Nanobody design against a UPF0102 protein from Candidatus Kentron

The starting design was a 113-residue nanobody, modelled against the C-terminal stretch of UPF0102 protein BECKTC1821D_GA0114238_101334 from an unclassified Candidatus Kentron.

Target sequence: MPPGERGARAERAAEDYLRGKGMKTLARNHRCKFGEIDLILGENASDGSITIIFVEVRFRGNPRFGTGAESVDYRKRQRIIMAARHYLQQNPTLRDKPCRFDIVSISPRRKNGNDDICWIPAAFEA

Starting nanobody: QVQLQESGGGLVQAGGSLRLSCAASGNTFSLYPMGWYRQAPGKEREFVAAIYRSGRTYYADSVKGRFTISRDNAKNTVYLQMNSLKPEDTAVYYCASGGGDYWGQGTQVTVSS

In silico complex, binder last:
């Protein structure tokens, strides 16, 4: 499978997984000059408020727990944060909403056809 | 890099309490968000709670109001206070940091009815 198709499949799997947790997709592949975010979703709290969830999707070749080499490094995190700021500037009604940065790691699909998904809520902060 | 060691698991009756500890070694404990996860046999690992460097916390819906995550940067330790335990809380509990880069070996919590 070509790498671009693998990445797109991983992003769809992550999106479907998070939507199954009750989140709603706000944007896909948001980009600005200084960075990009794979997925942006909203999660409603019990009080009716919304939290904005910025998601980095990773595709792993090994279904084991992550290592240092598989982490979202400091520079990548800064680029995600810059893209998140850009998104909020373009969507002023969301600027005052709480936000969170999550990681979703997708491991290679097993023979039964289901990818192994590891969701890390609140994986880093701005 | 960070090495994590959980402790405090055990057998407890429903309605009881346990306090889990996660001792961190290494160079930069205070710079990482920390989290607790759990995995019951045959189930996917699930998120329990997270605490940022700033002290801000997040909880899974299933544990809100019953569990409290905290951290003590002077001791390089994260805690999970678990109250009003239910049999459904039975699992191996893992401490994690660095966006999932570092994981402990896990500690077993068993809640009997």

Framework residues Tyr37 and Trp103 of the nanobody rested on target Ile120, at the end of a strand, and Phe47 lay against target Pro121 in the following loop. From CDR2, Tyr52 contacted target Ala122 and Glu125, the Arg53 backbone hydrogen-bonded to Glu125, and Tyr58 covered target Arg100 and Ala122. Numbering is sequential along each chain and follows no antibody scheme.

All structures and outcomes here were computed, and no binding was measured. Each trial edited the nanobody and was compared with the reference, the best design up to that point.

Trial 1 made Pro33Ile in CDR1, where the proline grazed target Ala122, Ala123 and Phe124. Predicted affinity fell. The isoleucine settled against Ala123 and the nanobody shifted on the target, suggesting that this side chain did not fit the original arrangement.

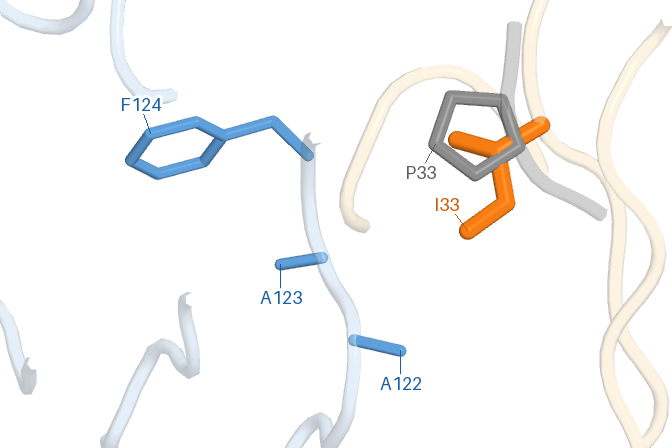
Pro33Ile beside target Ala122, Ala123 and Phe124, with the old side chain in gray, the new one in orange and target residues in blue. These views use one predicted model apiece and draw its polar contacts as dashes; the text follows the consensus of the predictions, so the two can differ.

Trial 2, Gly100Ser, changed a CDR3 glycine that lightly touched target Ile120. The variant underperformed in silico. Serine found no lasting contact with the target, so it may have cost the loop some of glycine's backbone freedom for nothing in return.

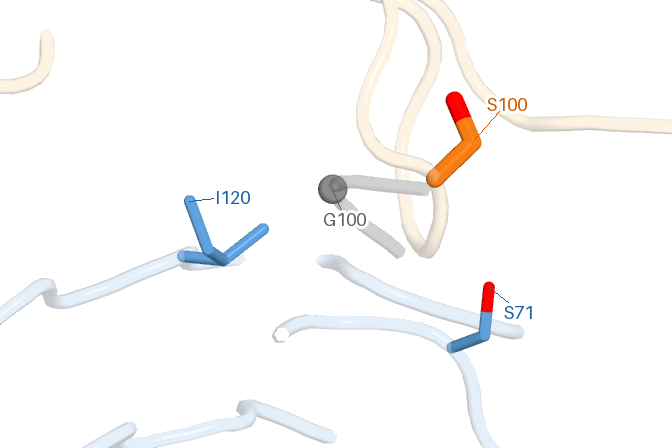
Gly100Ser with target Ser71 and Ile120.

In trial 3, Tyr58Lys replaced the CDR2 ring lying over target Arg100 and Ala122. The predicted loss was large, and the complex could not be modelled with confidence. Lysine lacks a flat packing surface and would bring a positive charge near the target arginine, and either could have contributed.

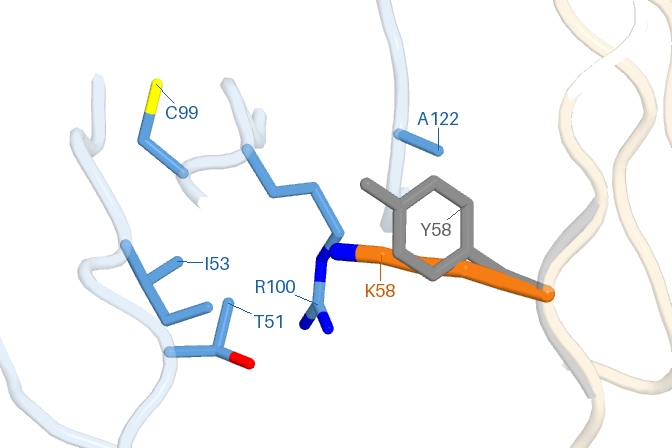
Tyr58Lys laid onto the earlier design's pose, with target Thr51, Cys99, Arg100 and Ala122.

Trial 4 was Gly98Asp, at a CDR3 position with no consistent target contact. Predicted binding was much weaker, with no reliable placement of the nanobody. Lost contacts cannot account for this, but the loop may need glycine's small size or flexibility here.

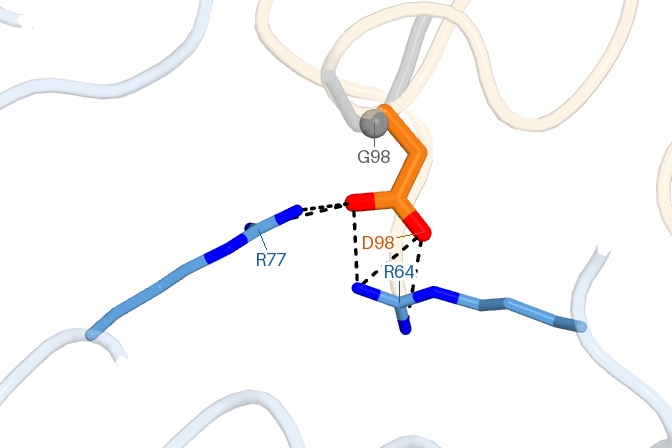
Gly98Asp with target Arg64 and Arg77.

Trial 5 introduced Gly99Gln in CDR3, where the glycine only brushed target Arg58, Ile103, Ile120 and Ala123. Predicted affinity rose, and the variant became the reference. The glutamine lay against Ile103 on a target strand. Although its tip is polar, glutamine has a short hydrocarbon stem, and it probably reached a nonpolar surface that glycine had left uncovered.

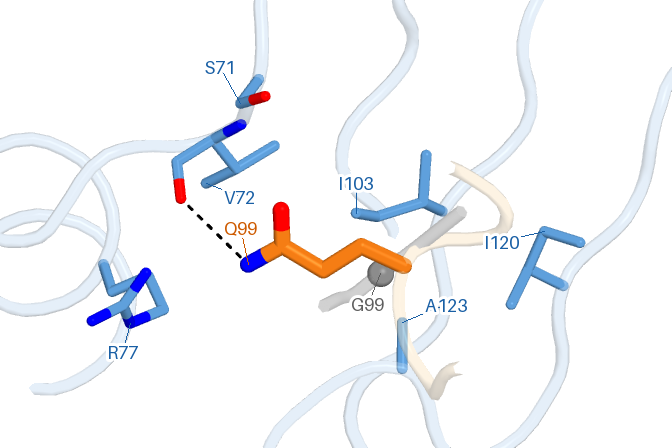
Gly99Gln with target residues including Arg77, Ile103, Ile120 and Ala123.

Trial 6 applied Pro33Ile to the new reference, in which the proline rested on target Phe124. The result was a predicted loss. Isoleucine contacted Ala122 instead of Phe124. With the same outcome in two backgrounds, it was likely too bulky for this place beside the target loop.

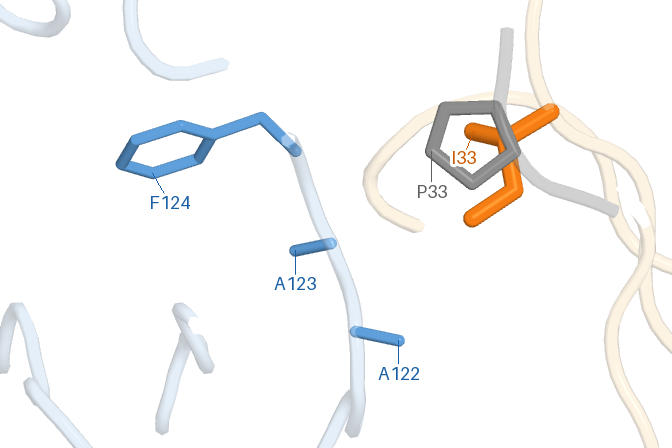
Pro33Ile in the Gln99 background, with target Ala122, Ala123 and Phe124.

Trial 7, Pro33Val, replaced the same Phe124-contacting proline with a smaller branched residue. Predicted affinity was essentially unchanged, and the reference stayed. Valine sat against target Ala123, while neighbouring nanobody Tyr32 gained packing and a hydrogen bond with Arg77 in a target helix. Valine is closer to proline in size than isoleucine is, which may explain why it was tolerated.

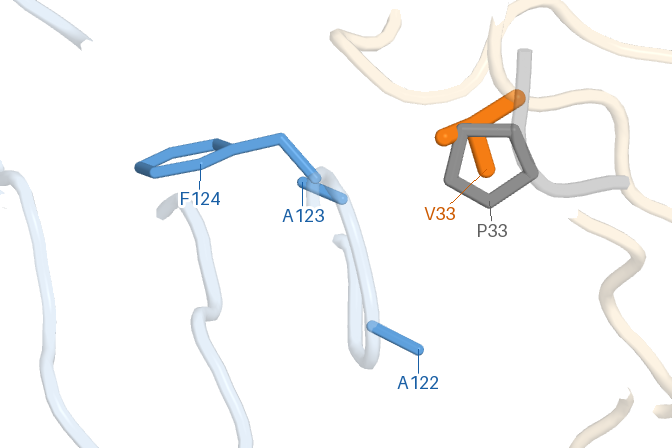
Pro33Val with target Ala122, Ala123 and Phe124.

In trial 8, Gly100Trp put the largest side chain on the CDR3 glycine at the edge of target Ile120. It underperformed badly in silico and gave no trustworthy model of the complex. Since even serine had been unfavourable, the position seemed to have little tolerance for any side chain.

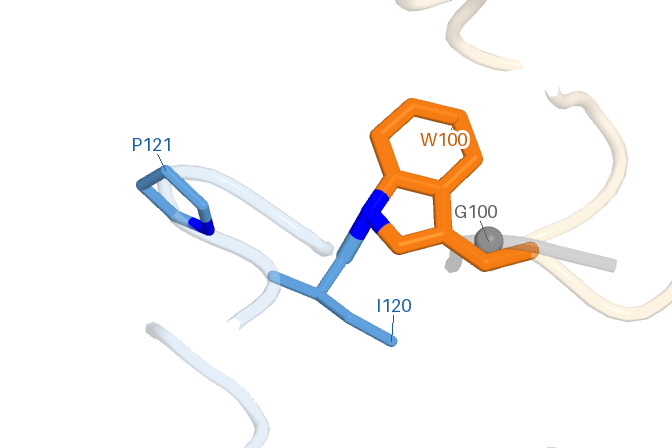
Gly100Trp with target Ile120 and Pro121.

Trial 9 made Ser54Asn in CDR2, where the serine just reached target Glu125. Predicted binding stayed about level, and the edit was not kept. Asparagine made the same glancing contact, so one small polar residue apparently served as well as the other.

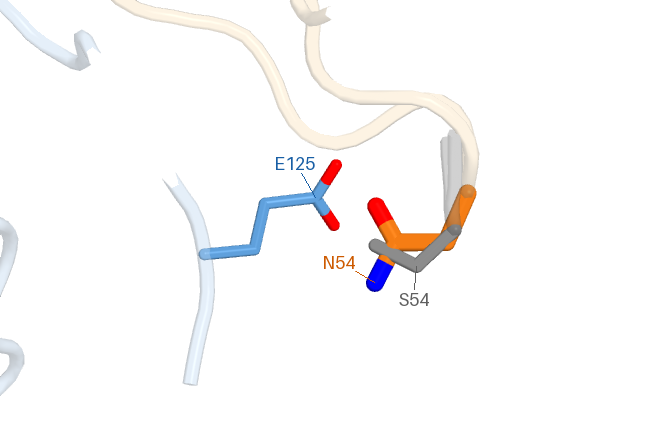
Ser54Asn with target Glu125.

Trial 10, Tyr52Trp, enlarged the CDR2 ring that lay against target Ala122, Phe124 and Glu125. Predicted affinity fell. Tryptophan hydrogen-bonded to the Ala122 backbone and kept packing on Ala122 and Glu125, but no longer on Phe124. The larger, rigid ring may have fitted the loop poorly enough to outweigh the new bond.

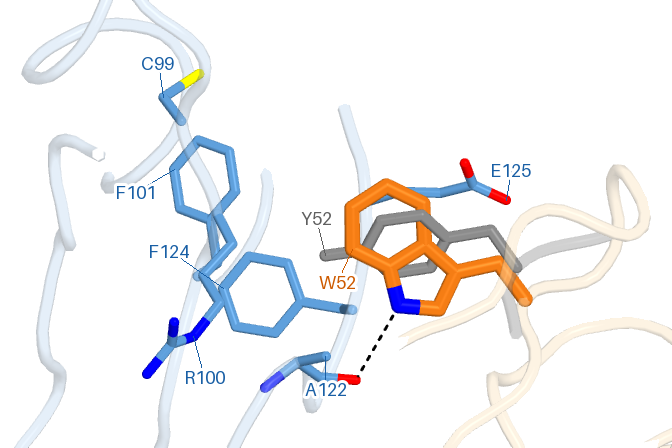
Tyr52Trp with target residues including Arg100, Ala122, Phe124 and Glu125.

Trial 11 was Tyr58Asn. In this reference the tyrosine covered target Arg100 and Ala122 and also hydrogen-bonded to the backbone of target Cys99. Predicted binding was far weaker, and the nanobody's position was uncertain. Neutral asparagine fared much as lysine had, pointing to the missing aromatic ring as the common cause.

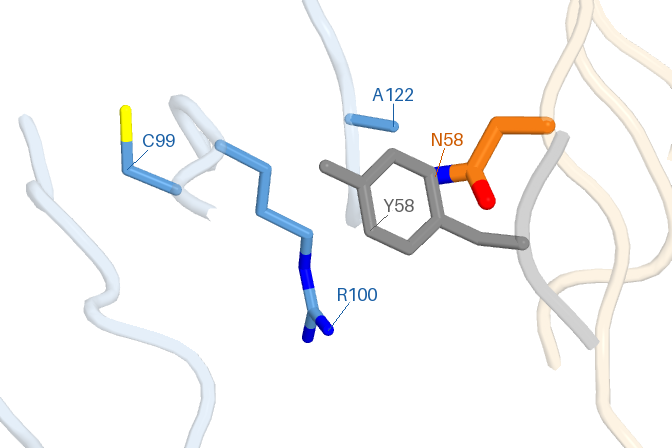
Tyr58Asn with target Cys99, Arg100 and Ala122.

In trial 12, Arg56Leu changed a CDR2 arginine in marginal contact with target Cys99. The variant performed about like the reference in silico and was set aside. Leucine made no persistent target contact, which suggests that the arginine's charge contributed little at this stage.

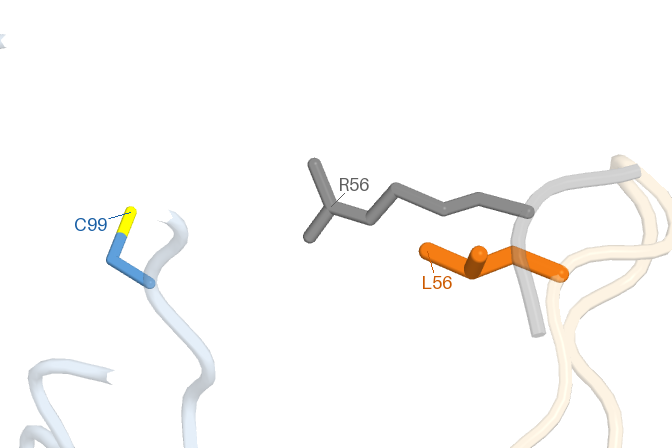
Arg56Leu with target Cys99.

Trial 13, Tyr52Ser, removed the ring resting on target Ala122, Phe124 and Glu125. This brought a predicted loss. Serine hydrogen-bonded to Glu125, and nanobody Arg53 formed a salt bridge with the same residue, but the ring's packing was gone. Nanobody Trp103 also left target Ile120, while framework Glu44 lost a hydrogen bond to target Tyr17 and a salt bridge to Lys21 and came near the like-charged target Asp116. Serine was probably too small to keep the nanobody seated as before.

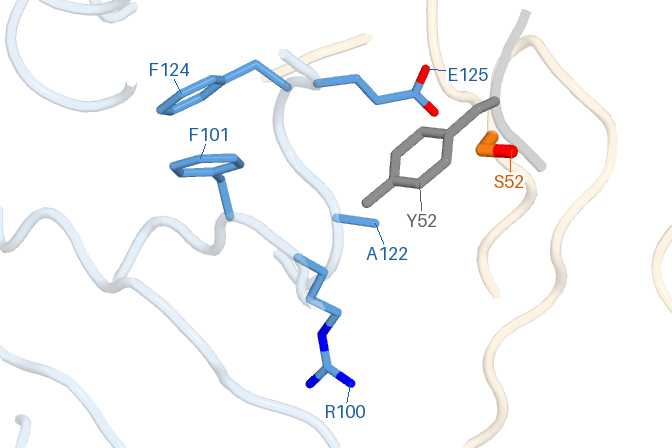
Tyr52Ser with target residues including Arg100, Ala122, Phe124 and Glu125.

Trial 14 applied Gly98Asp to the Gln99 reference, where the glycine skimmed target Ile120 and Ala123. Predicted affinity dropped steeply, and again no dependable complex emerged. A carboxylate beside these nonpolar residues would be costly to bury, perhaps adding to the penalty for replacing glycine.

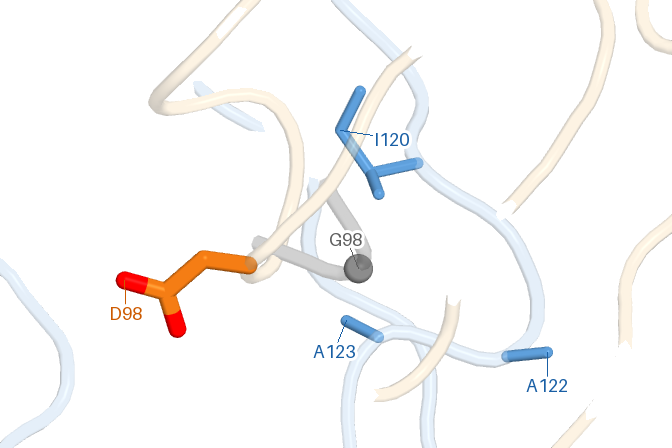
Gly98Asp laid onto the earlier design's pose, with target Ile120, Ala122 and Ala123.

Trial 15, Gly98Leu, placed a nonpolar side chain on that same glycine near target Ile120 and Ala123. The variant underperformed in silico. Leucine did pack against Ile120, but the nanobody moved. Its Tyr37 hydrogen-bonded to the backbone of target Trp119, its Phe47 met that tryptophan, and its Gln99 hydrogen-bonded to target Arg77. Meanwhile, Glu44 lost target Tyr17 and Lys21, and Trp103 lost Ile120. Making room for leucine seems to have cost more than the new contacts repaid.

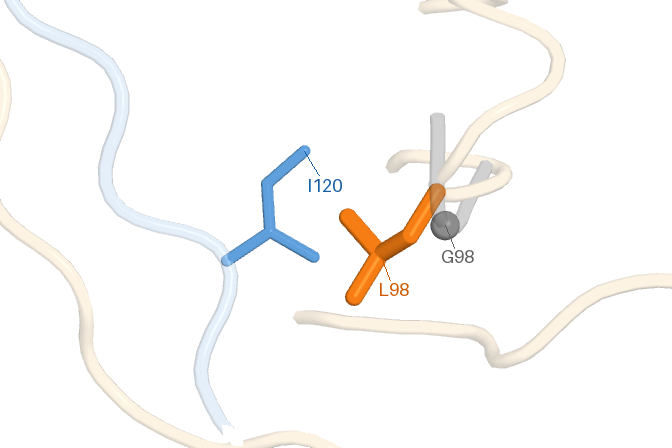
Gly98Leu with target Ile120, the old binder laid onto the new pose.

Trial 16 made Tyr58Trp, replacing the tyrosine that covered target Arg100 and Ala122 and hydrogen-bonded to the target's Cys99 backbone. Predicted binding was stronger, and this design, carrying Gln99 and Trp58, became the reference. Tryptophan gave up the hydrogen bond but spread over target Thr51, Cys99, Arg100 and Ala122. Together with the lysine and asparagine results, this suggests that a broad aromatic face mattered more here than the hydroxyl.

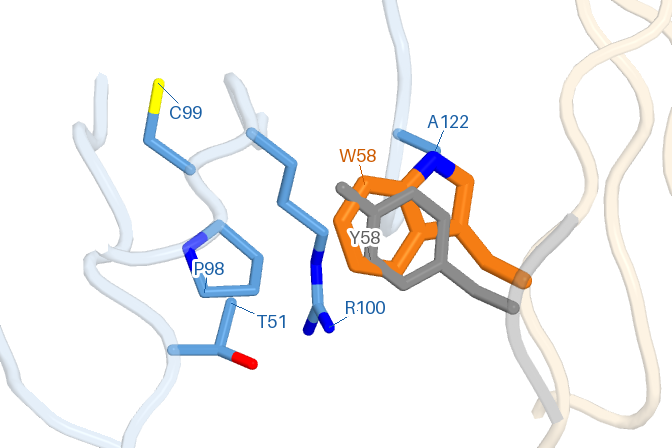
Tyr58Trp with target Thr51, Pro98, Cys99, Arg100 and Ala122.

In trial 17, Gly100Asp added a charge at the CDR3 glycine bordering target Ile120. The predicted loss was large. Aspartate only grazed target Thr67, and the nanobody lost the Glu44 hydrogen bond to target Tyr17, the packing of Gln99 on target Ile103, and that of Trp103 on target Ile120. Polar, aromatic and acidic replacements had all been unfavourable, consistent with a loop shape that depends on glycine.

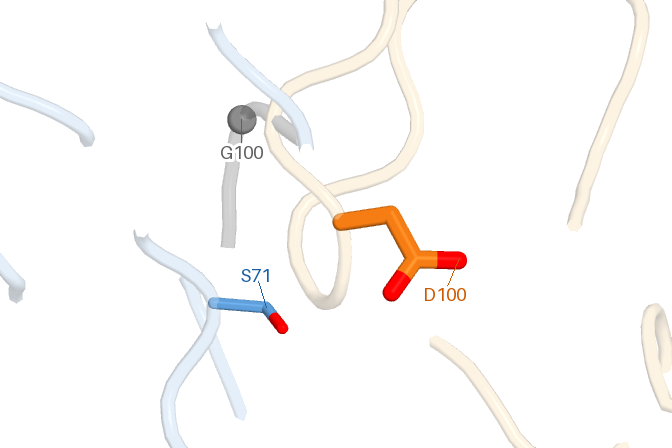
Gly100Asp with target Ser71, the old binder laid onto the new pose.

Trial 18, Gly98Met, put a flexible nonpolar chain on the glycine that lightly touched target Ile120 and Ala123. Predicted affinity fell. Methionine made only faint contact with Ala123, although nanobody Tyr102 gained packing on target Gly68. Like leucine, it did less harm than aspartate, as might be expected in a cramped, nonpolar spot.

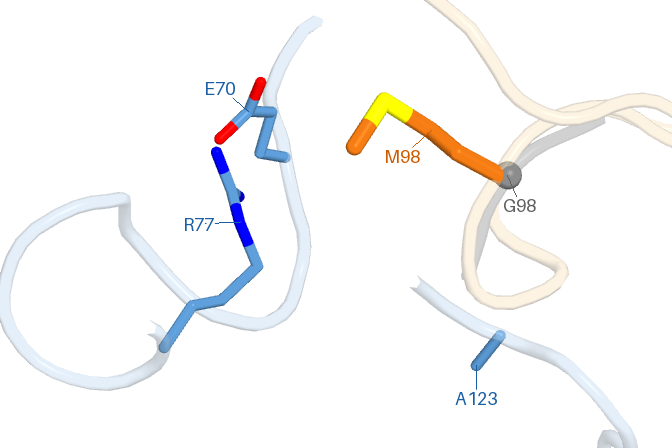
Gly98Met with target Glu70, Arg77 and Ala123.

Trial 19 was Tyr52Leu, at the CDR2 tyrosine that now rested on target Ala122 and Glu125. The variant outperformed the reference in silico and replaced it. Leucine kept both contacts, while nanobody Arg56 gained a hydrogen bond to the backbone of target Cys99 and nanobody Gln99 gained packing on target Ala123. With tryptophan and serine both unfavourable, a medium-sized nonpolar residue may have preserved the packing while letting the surrounding loops settle closer.

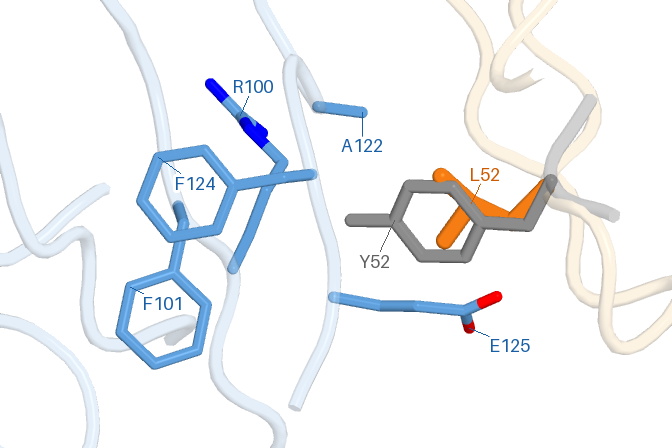
Tyr52Leu with target residues including Arg100, Ala122, Phe124 and Glu125.

The best design overall was Tyr52Leu + Tyr58Trp + Gly99Gln. Its predicted binding was much stronger than that of the start, and its interface was modelled with confidence.

Final nanobody: QVQLQESGGGLVQAGGSLRLSCAASGNTFSLYPMGWYRQAPGKEREFVAAILRSGRTWYADSVKGRFTISRDNAKNTVYLQMNSLKPEDTAVYYCASGQGDYWGQGTQVTVSS

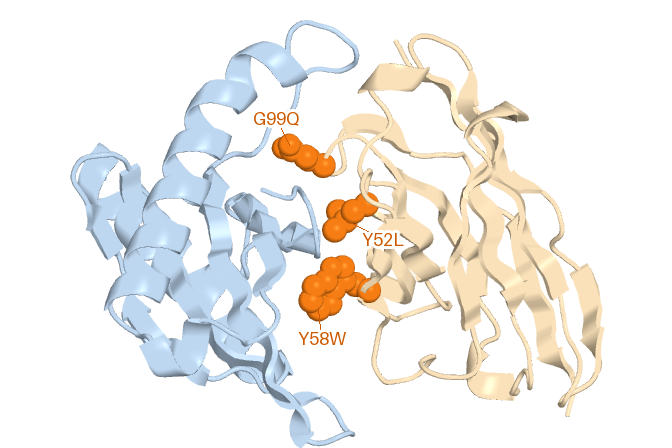
The whole final complex, with the target in pale blue, the nanobody in pale orange and the side chains changed by Tyr52Leu + Tyr58Trp + Gly99Gln as orange spheres.

The predictions favoured a binder that covers the target from Ile120 to Glu125 and extends onto the adjacent strands. Nanobody position 58 did best with a broad aromatic ring over target Thr51, Cys99, Arg100 and Ala122. Position 52 preferred medium-sized, nonpolar leucine against target Ala122 and Glu125, and position 99 benefited from glutamine reaching target Ile103 and Ala123. Further packing came from nanobody Pro33 on target Ala123, Phe47 on Pro121, Tyr102 on Gly66 and Trp103 on Ile120.

Polar contacts completed the modelled interface. Nanobody Arg53 and Ser54 hydrogen-bonded to target Glu125, Arg56 and Asp61 bonded to the backbones of target Cys99 and Ser46 respectively, and Glu44 paired with target Tyr17 and Lys21. The framework positions were never edited, so their individual importance is untested.

The predictions favoured keeping glycine at nanobody positions 98 and 100, with aspartate especially costly at both and tryptophan at 100. They also argued against lysine or asparagine at 58, tryptophan or serine at 52, and isoleucine at 33. Throughout, a new hydrogen bond or salt bridge did not ensure a predicted gain, and the favoured edits were those that kept the existing packing and extended it.